The target was a HEPN domain-containing protein from Planctomycetota, and the sequence used may represent just one of its domains. The site was a largely helical surface, with leucines and aromatic side chains lying among small and polar residues.

Target sequence: MRVGDLSSGASKLANALKQLNIKWDIATEGWHDVRAKAFHKDHIDPLTPSVKETLDALGRLAEVLDRAIRDVSDTDGM

The binder was a 72-residue minibinder that met this surface along one long helix.

Starting sequence: DADVALARIKSRQRSLKAAIRRAAKTHAEPLRGFIAAAIEVKRAVRFPRRTRRAVKRLLGEPVDEEDDEDDD

A model of the two together, with the target as the first chain:
């Protein structure tokens, strides 16, 4: 696995989420009743933090793998 | 930790898919662009899920295999 592949996938996911929110704003021009508000709150609002959490976790995982590789090469003399 | 985050996003996507199917019965036209965007989010999540799966194999951890089949 290359670092560029992880970064590219992370950017793609972030952009897709951004587009989802933009398209939701457009959809609410034609559908904006109490059911649309509930849809937003129940299904869209929770998705944003889940994506951020996933991207953060993948970043931490990449750091752990890099550190593990460095530890094998004994680069930390402490 | 990544496993928890990926499980949550999968759960949110399944919930969103079901909710879209219900809403589209009466509001398909307003939702058309949104549905296309939701499909792209699902496709984009495949990369992080495949990445975590590949890391699990590298580390010798168990791998959940069924995730890719759900959202035809």
């Amino acid at each position: 696995m290359r670092v560029g592949d992880l970064s590219s996938g992370a950017s793609k996911l972030a952009n897709a989420l951004k587009q989802l929110n933009i398209k939701w704003d457009i959809a609410t021009e034609g559908w904006h009743d109490v059911r649309a508000k509930a849809f937003h709150k129940d299904h869209i609002d929770p998705l944003t933090p889940s994506v951020k959490e996933t991207l953060d976790a993948l970043g931490r995982l990449a750091e752990v793998l890099d550190r593990a590789i460095r530890d094998v090469s004994d680069t930390d003399g402490m | 930790d990544a496993d928890v985050a990926l499980a949550r996003i999968k759960s949110r996507q399944r919930s969103l898919k079901a909710a879209i199917r219900r809403a589209a019965k009466t509001h398909a036209e307003p939702l058309r662009g949104f549905i296309a965007a939701a499909i792209e989010v699902k496709r984009a999540v495949r990369f992080p899920r495949r990445t975590r799966r590949a890391v699990k194999r590298l580390l010798g951890e168990p791998v959940d295999e069924e995730d890719d089949e759900d959202d035809d």

All structures and effects on binding described here were computed, and none was measured. Each candidate carried a mutation in the binder and was compared with the parent sequence, meaning the best design up to that point.

The first candidate, R8->N, replaced an arginine that formed a salt bridge with target E53. The mutation was predicted to impair binding severely. The binder could no longer be placed reliably on the target. Asparagine is shorter and uncharged, so loss of the salt bridge was a plausible cause.

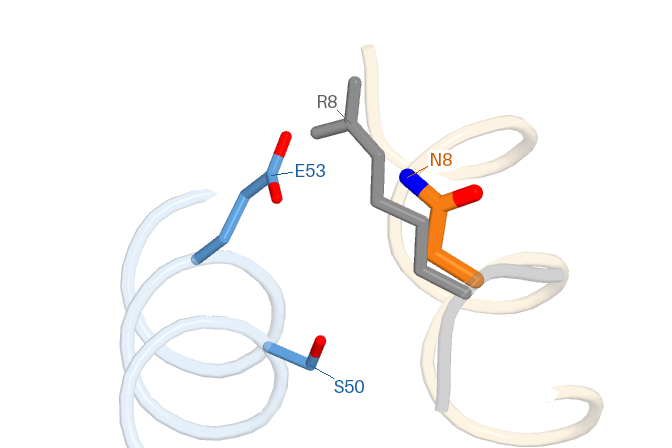
R8->N near target S50 and E53, with the old side chain in gray, the new one in orange and target residues in blue. Here and below, any dashes link polar atoms that lie close in one sampled model; the text follows the consensus of the predictions, so the two can differ.

V41->F changed a valine that lay against target A16 and L20. The computed verdict was a gain, and this candidate became the parent sequence. The phenylalanine reached target L13, A16, L17, L47 and V51, probably filling a hydrophobic recess that valine was too small to span. Elsewhere, binder I9 picked up target L13, and binder P48 met target T54 while binder A5 and L6 left it.

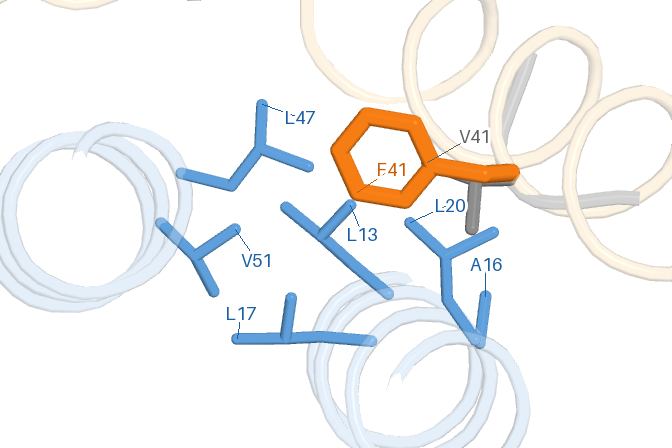
V41->F among target L13, A16, L17, L20, L47 and V51.

H27->M removed a histidine that both rested on target W31 and hydrogen-bonded to it. Predicted affinity fell far below that of the parent sequence. No dependable model of the complex emerged. Methionine can pack against tryptophan, but it seemed unable to stand in for a flat ring with hydrogen-bonding nitrogens.

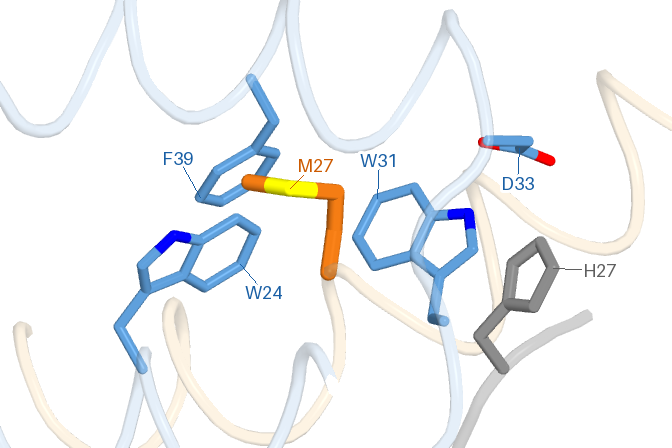
H27->M laid onto the parent's pose, with target W24, W31, D33 and F39.

Binder L16 sat against target F39. Swapping in glutamate, L16->E, was expected to leave a much weaker binder. Its position on the target became uncertain, perhaps because covering a carboxylate with a nonpolar aromatic surface costs the charge its surrounding water.

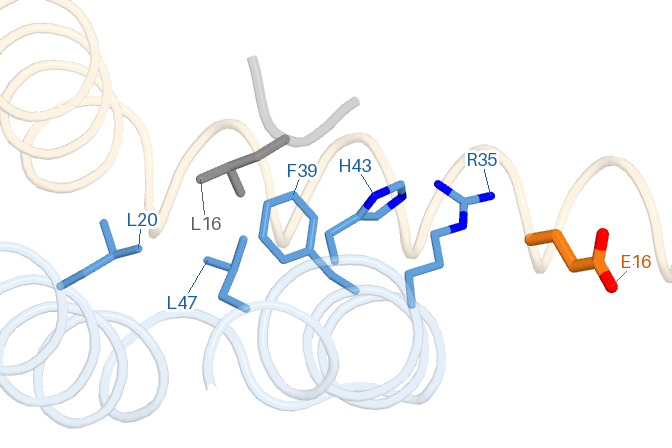
L16->E superimposed on the parent's pose, with target L20, R35, F39, H43 and L47.

H27->N put an amide in place of the histidine that packed against and hydrogen-bonded to target W31. In the prediction, this form performed worse than the parent sequence. Asparagine only grazed W31, and the hydrogen bond was gone. Together with the methionine result, this suggested that the position benefited from histidine's combination of reach, ring shape and polarity.

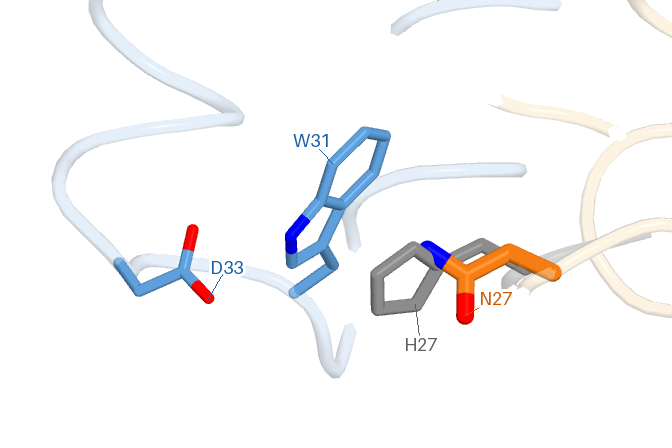
H27->N beside target W31 and D33.

A2->W enlarged an alanine at the start of the binder helix that had only marginal contact with target A57. The calculation indicated impaired binding. Tryptophan settled against target A57 and L61, and binder F47 gained target L6. These added contacts did not explain the loss.

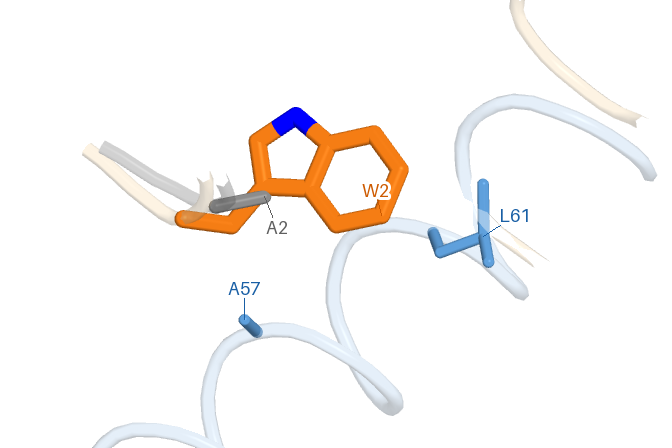
A2->W with target A57 and L61.

A5->K replaced an alanine that leaned on target E53. The verdict was a predicted loss. Lysine formed a salt bridge with E53, packed along target E53, T54 and A57, and made a backbone hydrogen bond to T54. However, binder I9 lost target L13 and binder P48 lost target T54, so the local gains may have come at the expense of packing elsewhere.

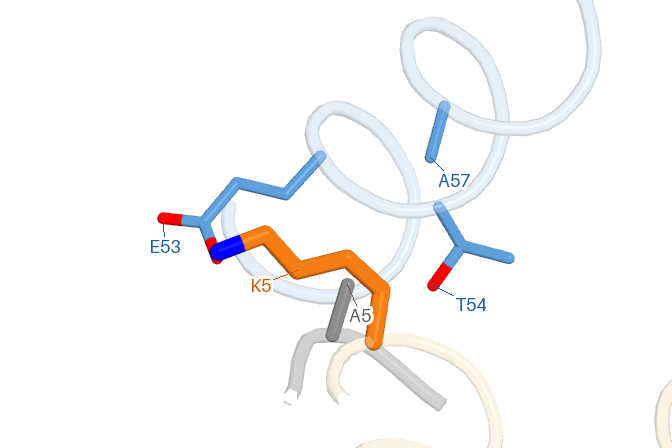
A5->K next to target E53, T54 and A57.

F34->Y added a hydroxyl to a ring surrounded by target L20, K23, W24, F39 and I44. Modelled affinity decreased relative to the parent sequence. Tyrosine kept the same neighbours, while binder L16 and F41 gained target L20, binder A37 gained target Q19, and F41 lost target L17. The mostly nonpolar pocket probably accommodated the extra size and polarity poorly.

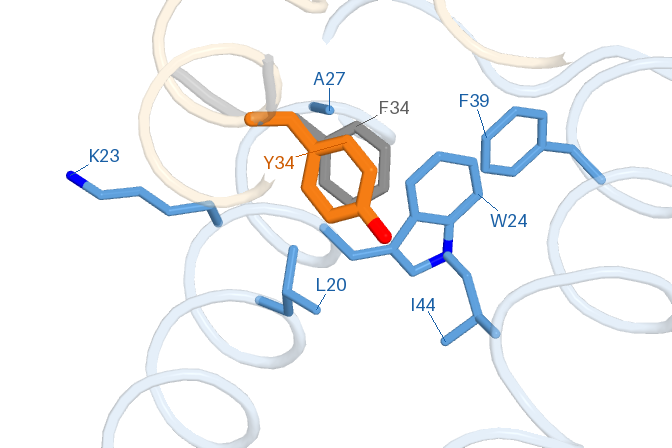
F34->Y among target L20, K23, W24, A27, F39 and I44.

L16->H exchanged the leucine on target F39 for a polar ring. The swap was predicted to make a far weaker binder, and it yielded no trustworthy bound arrangement. As with glutamate, the likely problem was a polar group where the target offered a hydrophobic surface.

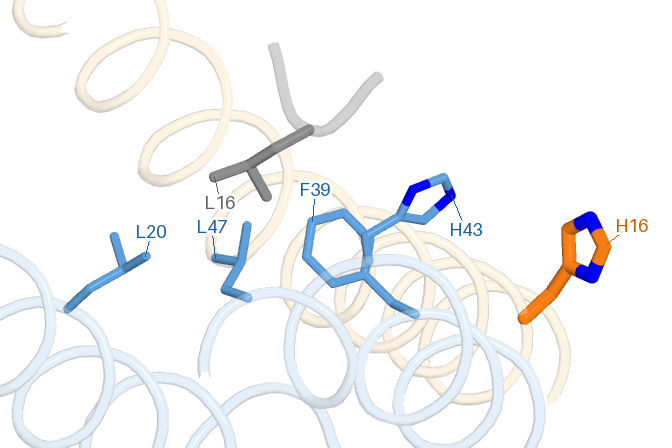
L16->H overlaid on the parent's pose, with target L20, F39, H43 and L47.

A54->Q lengthened an alanine that just brushed target M1. This form was computed to perform about on a par with the parent sequence and was not kept. Both the glutamine and binder V55 packed against M1, while binder I9 lost target L13 and binder P48 lost target T54. The gains and losses may have cancelled.

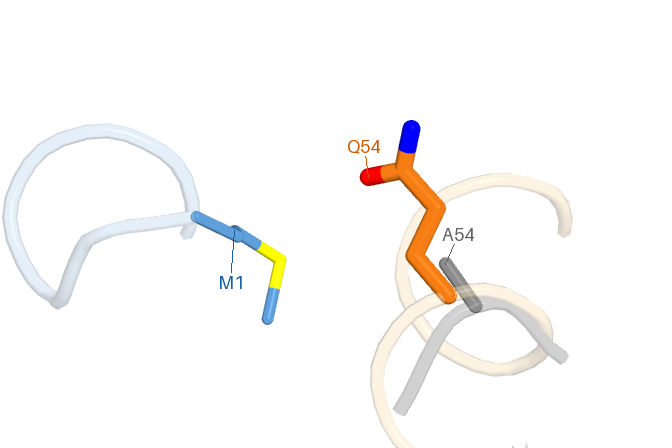
A54->Q beside target M1.

D1->S altered the binder's first residue, which lay ahead of the helix and scarcely reached target R60. The mutation was predicted to improve binding and joined V41->F in the parent sequence. Serine had similarly little contact with R60, and the only new packing was far away, between binder A23 and target F39. The contacts offered no clear explanation.

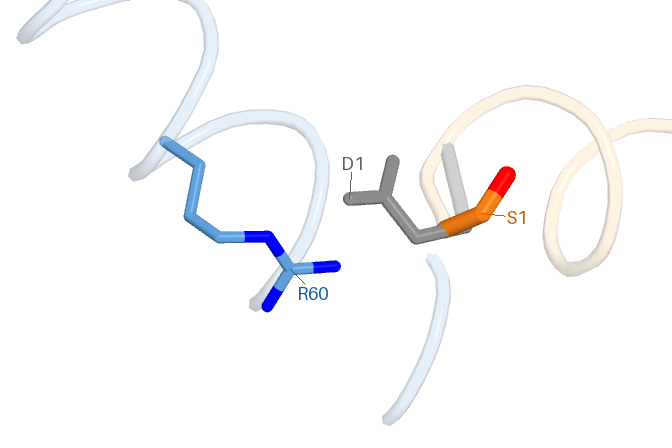
D1->S near target R60.

P30->I replaced a proline within the binder helix that nestled against target G30 and W31. The computed verdict was a heavy loss, with no reliable placement of the binder. Proline's compact ring, or the bend it can give a helix, may have fitted this close approach in a way that branched isoleucine could not.

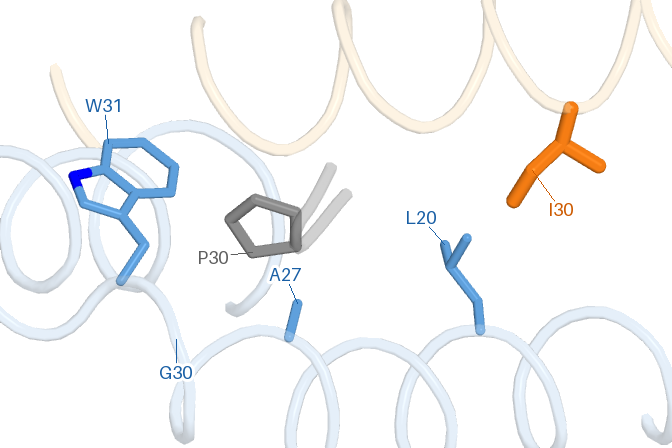
P30->I laid onto the parent's pose, with target L20, A27, G30 and W31.

A44->W introduced a bulky ring where alanine touched target L13. Predicted affinity dropped sharply relative to the parent sequence. Tryptophan contacted target G9, K12 and L13, but binder I9, A23 and P30 lost target L13, W31 and G30, respectively. The ring probably acted as a wedge, disturbing the fit well along the helix.

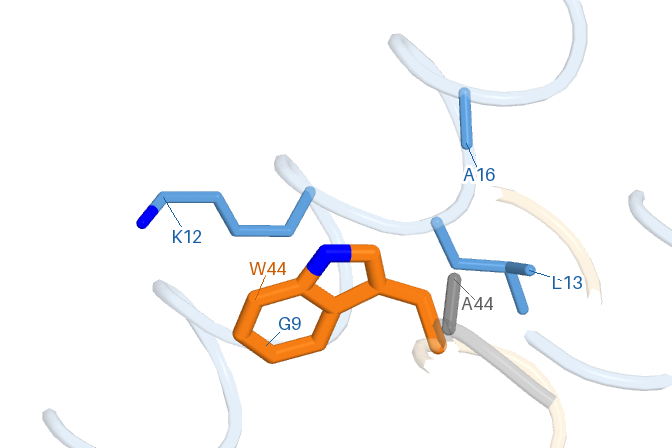
A44->W with target G9, K12, L13 and A16.

Binder L58, late in the helix, made glancing contact with target L65. Swapping in glutamate, L58->E, was expected to weaken binding. The new side chain only skimmed target M1 and L65. A charge may have been unwelcome beside these nonpolar residues, though such light contacts were thin evidence.

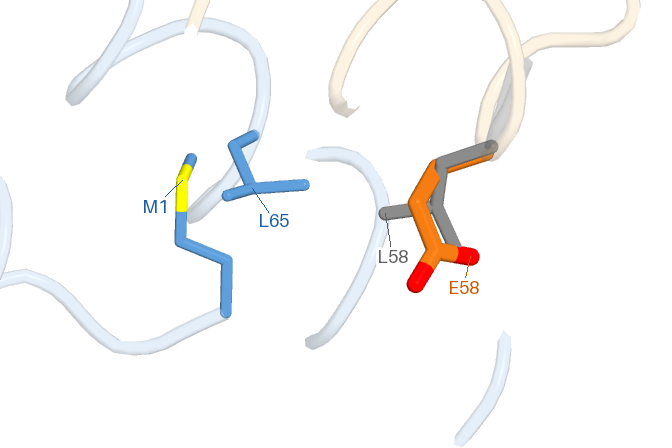
L58->E near target M1 and L65.

L31->Q changed a leucine that lay on target W31. Against the target, this form was modelled to perform worse than the parent sequence. Glutamine touched target A27 instead, binder I20 lost target F39, and binder A23 lost both W31 and F39. The polar amide appeared to loosen the hydrophobic cluster around these aromatic residues.

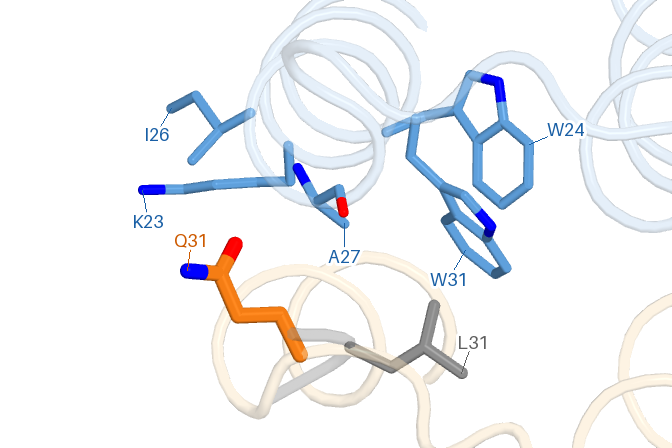
L31->Q among target K23, W24, I26, A27 and W31.

G33->Q added a side chain to a helical glycine in faint contact with target K23. Binding was predicted to suffer greatly, and the complex could not be modelled with confidence. Glycine may have left room for the helices to approach, although its sparse contacts did not establish this.

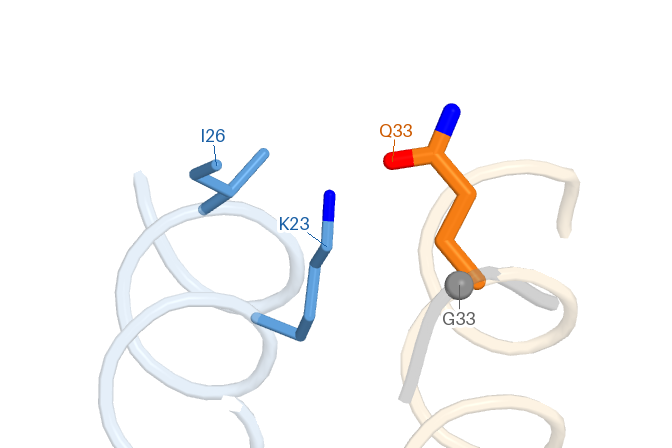
G33->Q beside target K23 and I26.

P48->N replaced a helical proline that rested on target T54 and L58. The verdict was a predicted gain, and the mutation was carried forward with V41->F + D1->S. Asparagine packed against target G9 and hydrogen-bonded to its backbone, which glycine leaves unusually accessible. Binder A5 and L6 regained target T54 and binder R12 gained target L47, while binder T51 lost target M1. The new bond, a helix freed from the proline, or both could have accounted for the improvement.

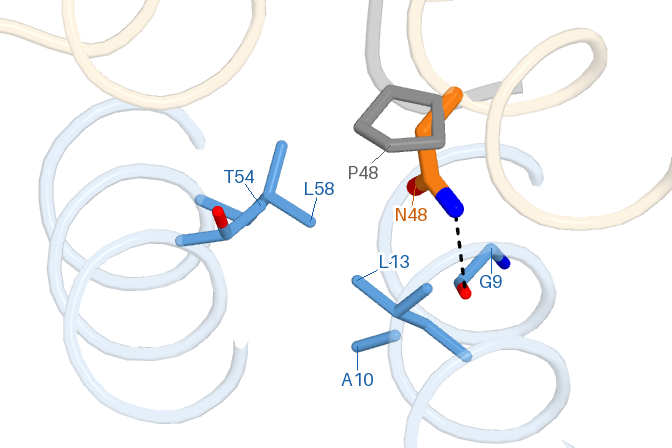
P48->N with target G9, A10, L13, T54 and L58.

S15->Q extended a serine that hydrogen-bonded to target H43. Computed affinity roughly matched that of the parent sequence, which was retained. Glutamine lost the bond and hardly met H43, suggesting that this interaction contributed little.

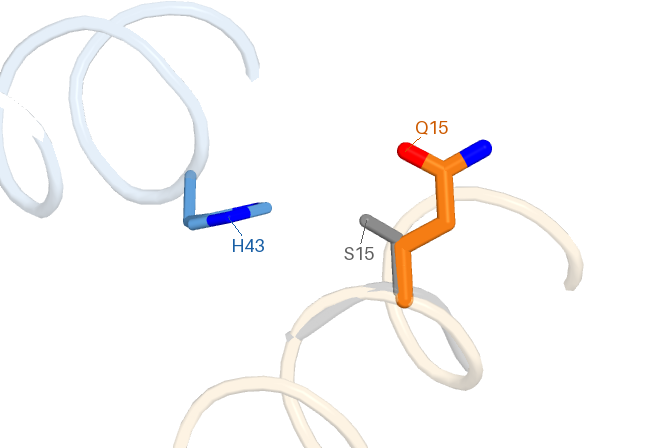
S15->Q next to target H43.

F34->W enlarged the ring held by target L20, K23, W24, F39 and I44. This swap was expected to leave a much weaker binder. Tryptophan retained those partners and hydrogen-bonded to the backbone of target L20, and binder L16 gained target H43. Yet binder S15 lost its bond to H43, and binder I20 and F47 lost target F39 and D5, respectively. Taken with the tyrosine result, this implied a pocket already well filled by phenylalanine.

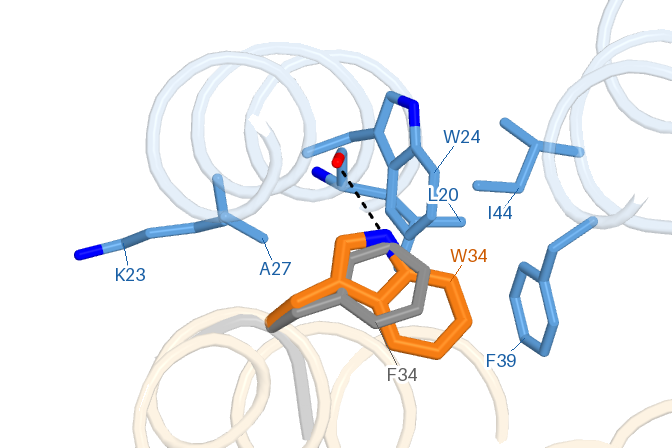
F34->W among target L20, K23, W24, A27, F39 and I44.

The best design overall was D1->S + V41->F + P48->N. It was predicted to bind far better than the starting sequence, and its interface was modelled with confidence.

Final sequence: SADVALARIKSRQRSLKAAIRRAAKTHAEPLRGFIAAAIEFKRAVRFNRRTRRAVKRLLGEPVDEEDDEDDD

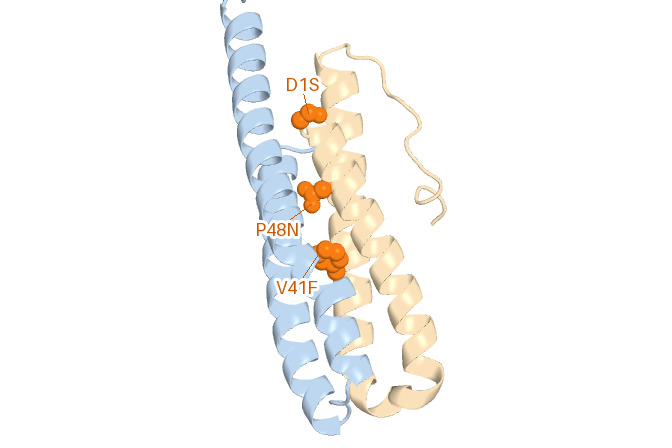
The whole final complex, with the target in pale blue, the binder in pale orange and the side chains that differ from the start as orange spheres.

The predictions favored a long helix with a closely fitted hydrophobic face. Its core called for phenylalanine at binder position 34, against target L20, K23, W24, F39 and I44, and another at 41, against target L13, A16, L17, L47 and V51. Target F39 was best served by leucine at binder position 16, and target W31 by histidine at 27, proline at 30 and leucine at 31. The favored polar partners were arginine at binder position 8 for target E53 and asparagine at 48 for the backbone of target G9. Serine was preferred to aspartate at binder position 1 for unclear reasons, while positions 15 and 54 tolerated glutamine.

On the binder, the predictions argued against polar replacements for L16, L31 and L58, larger rings at F34, and bulky side chains at G33 and A44. They also disfavored tryptophan at position 2 and lysine at 5, even though both added contacts. Of the mutations that added bulk, only the one that seemed to fill an open hydrophobic recess improved predicted binding.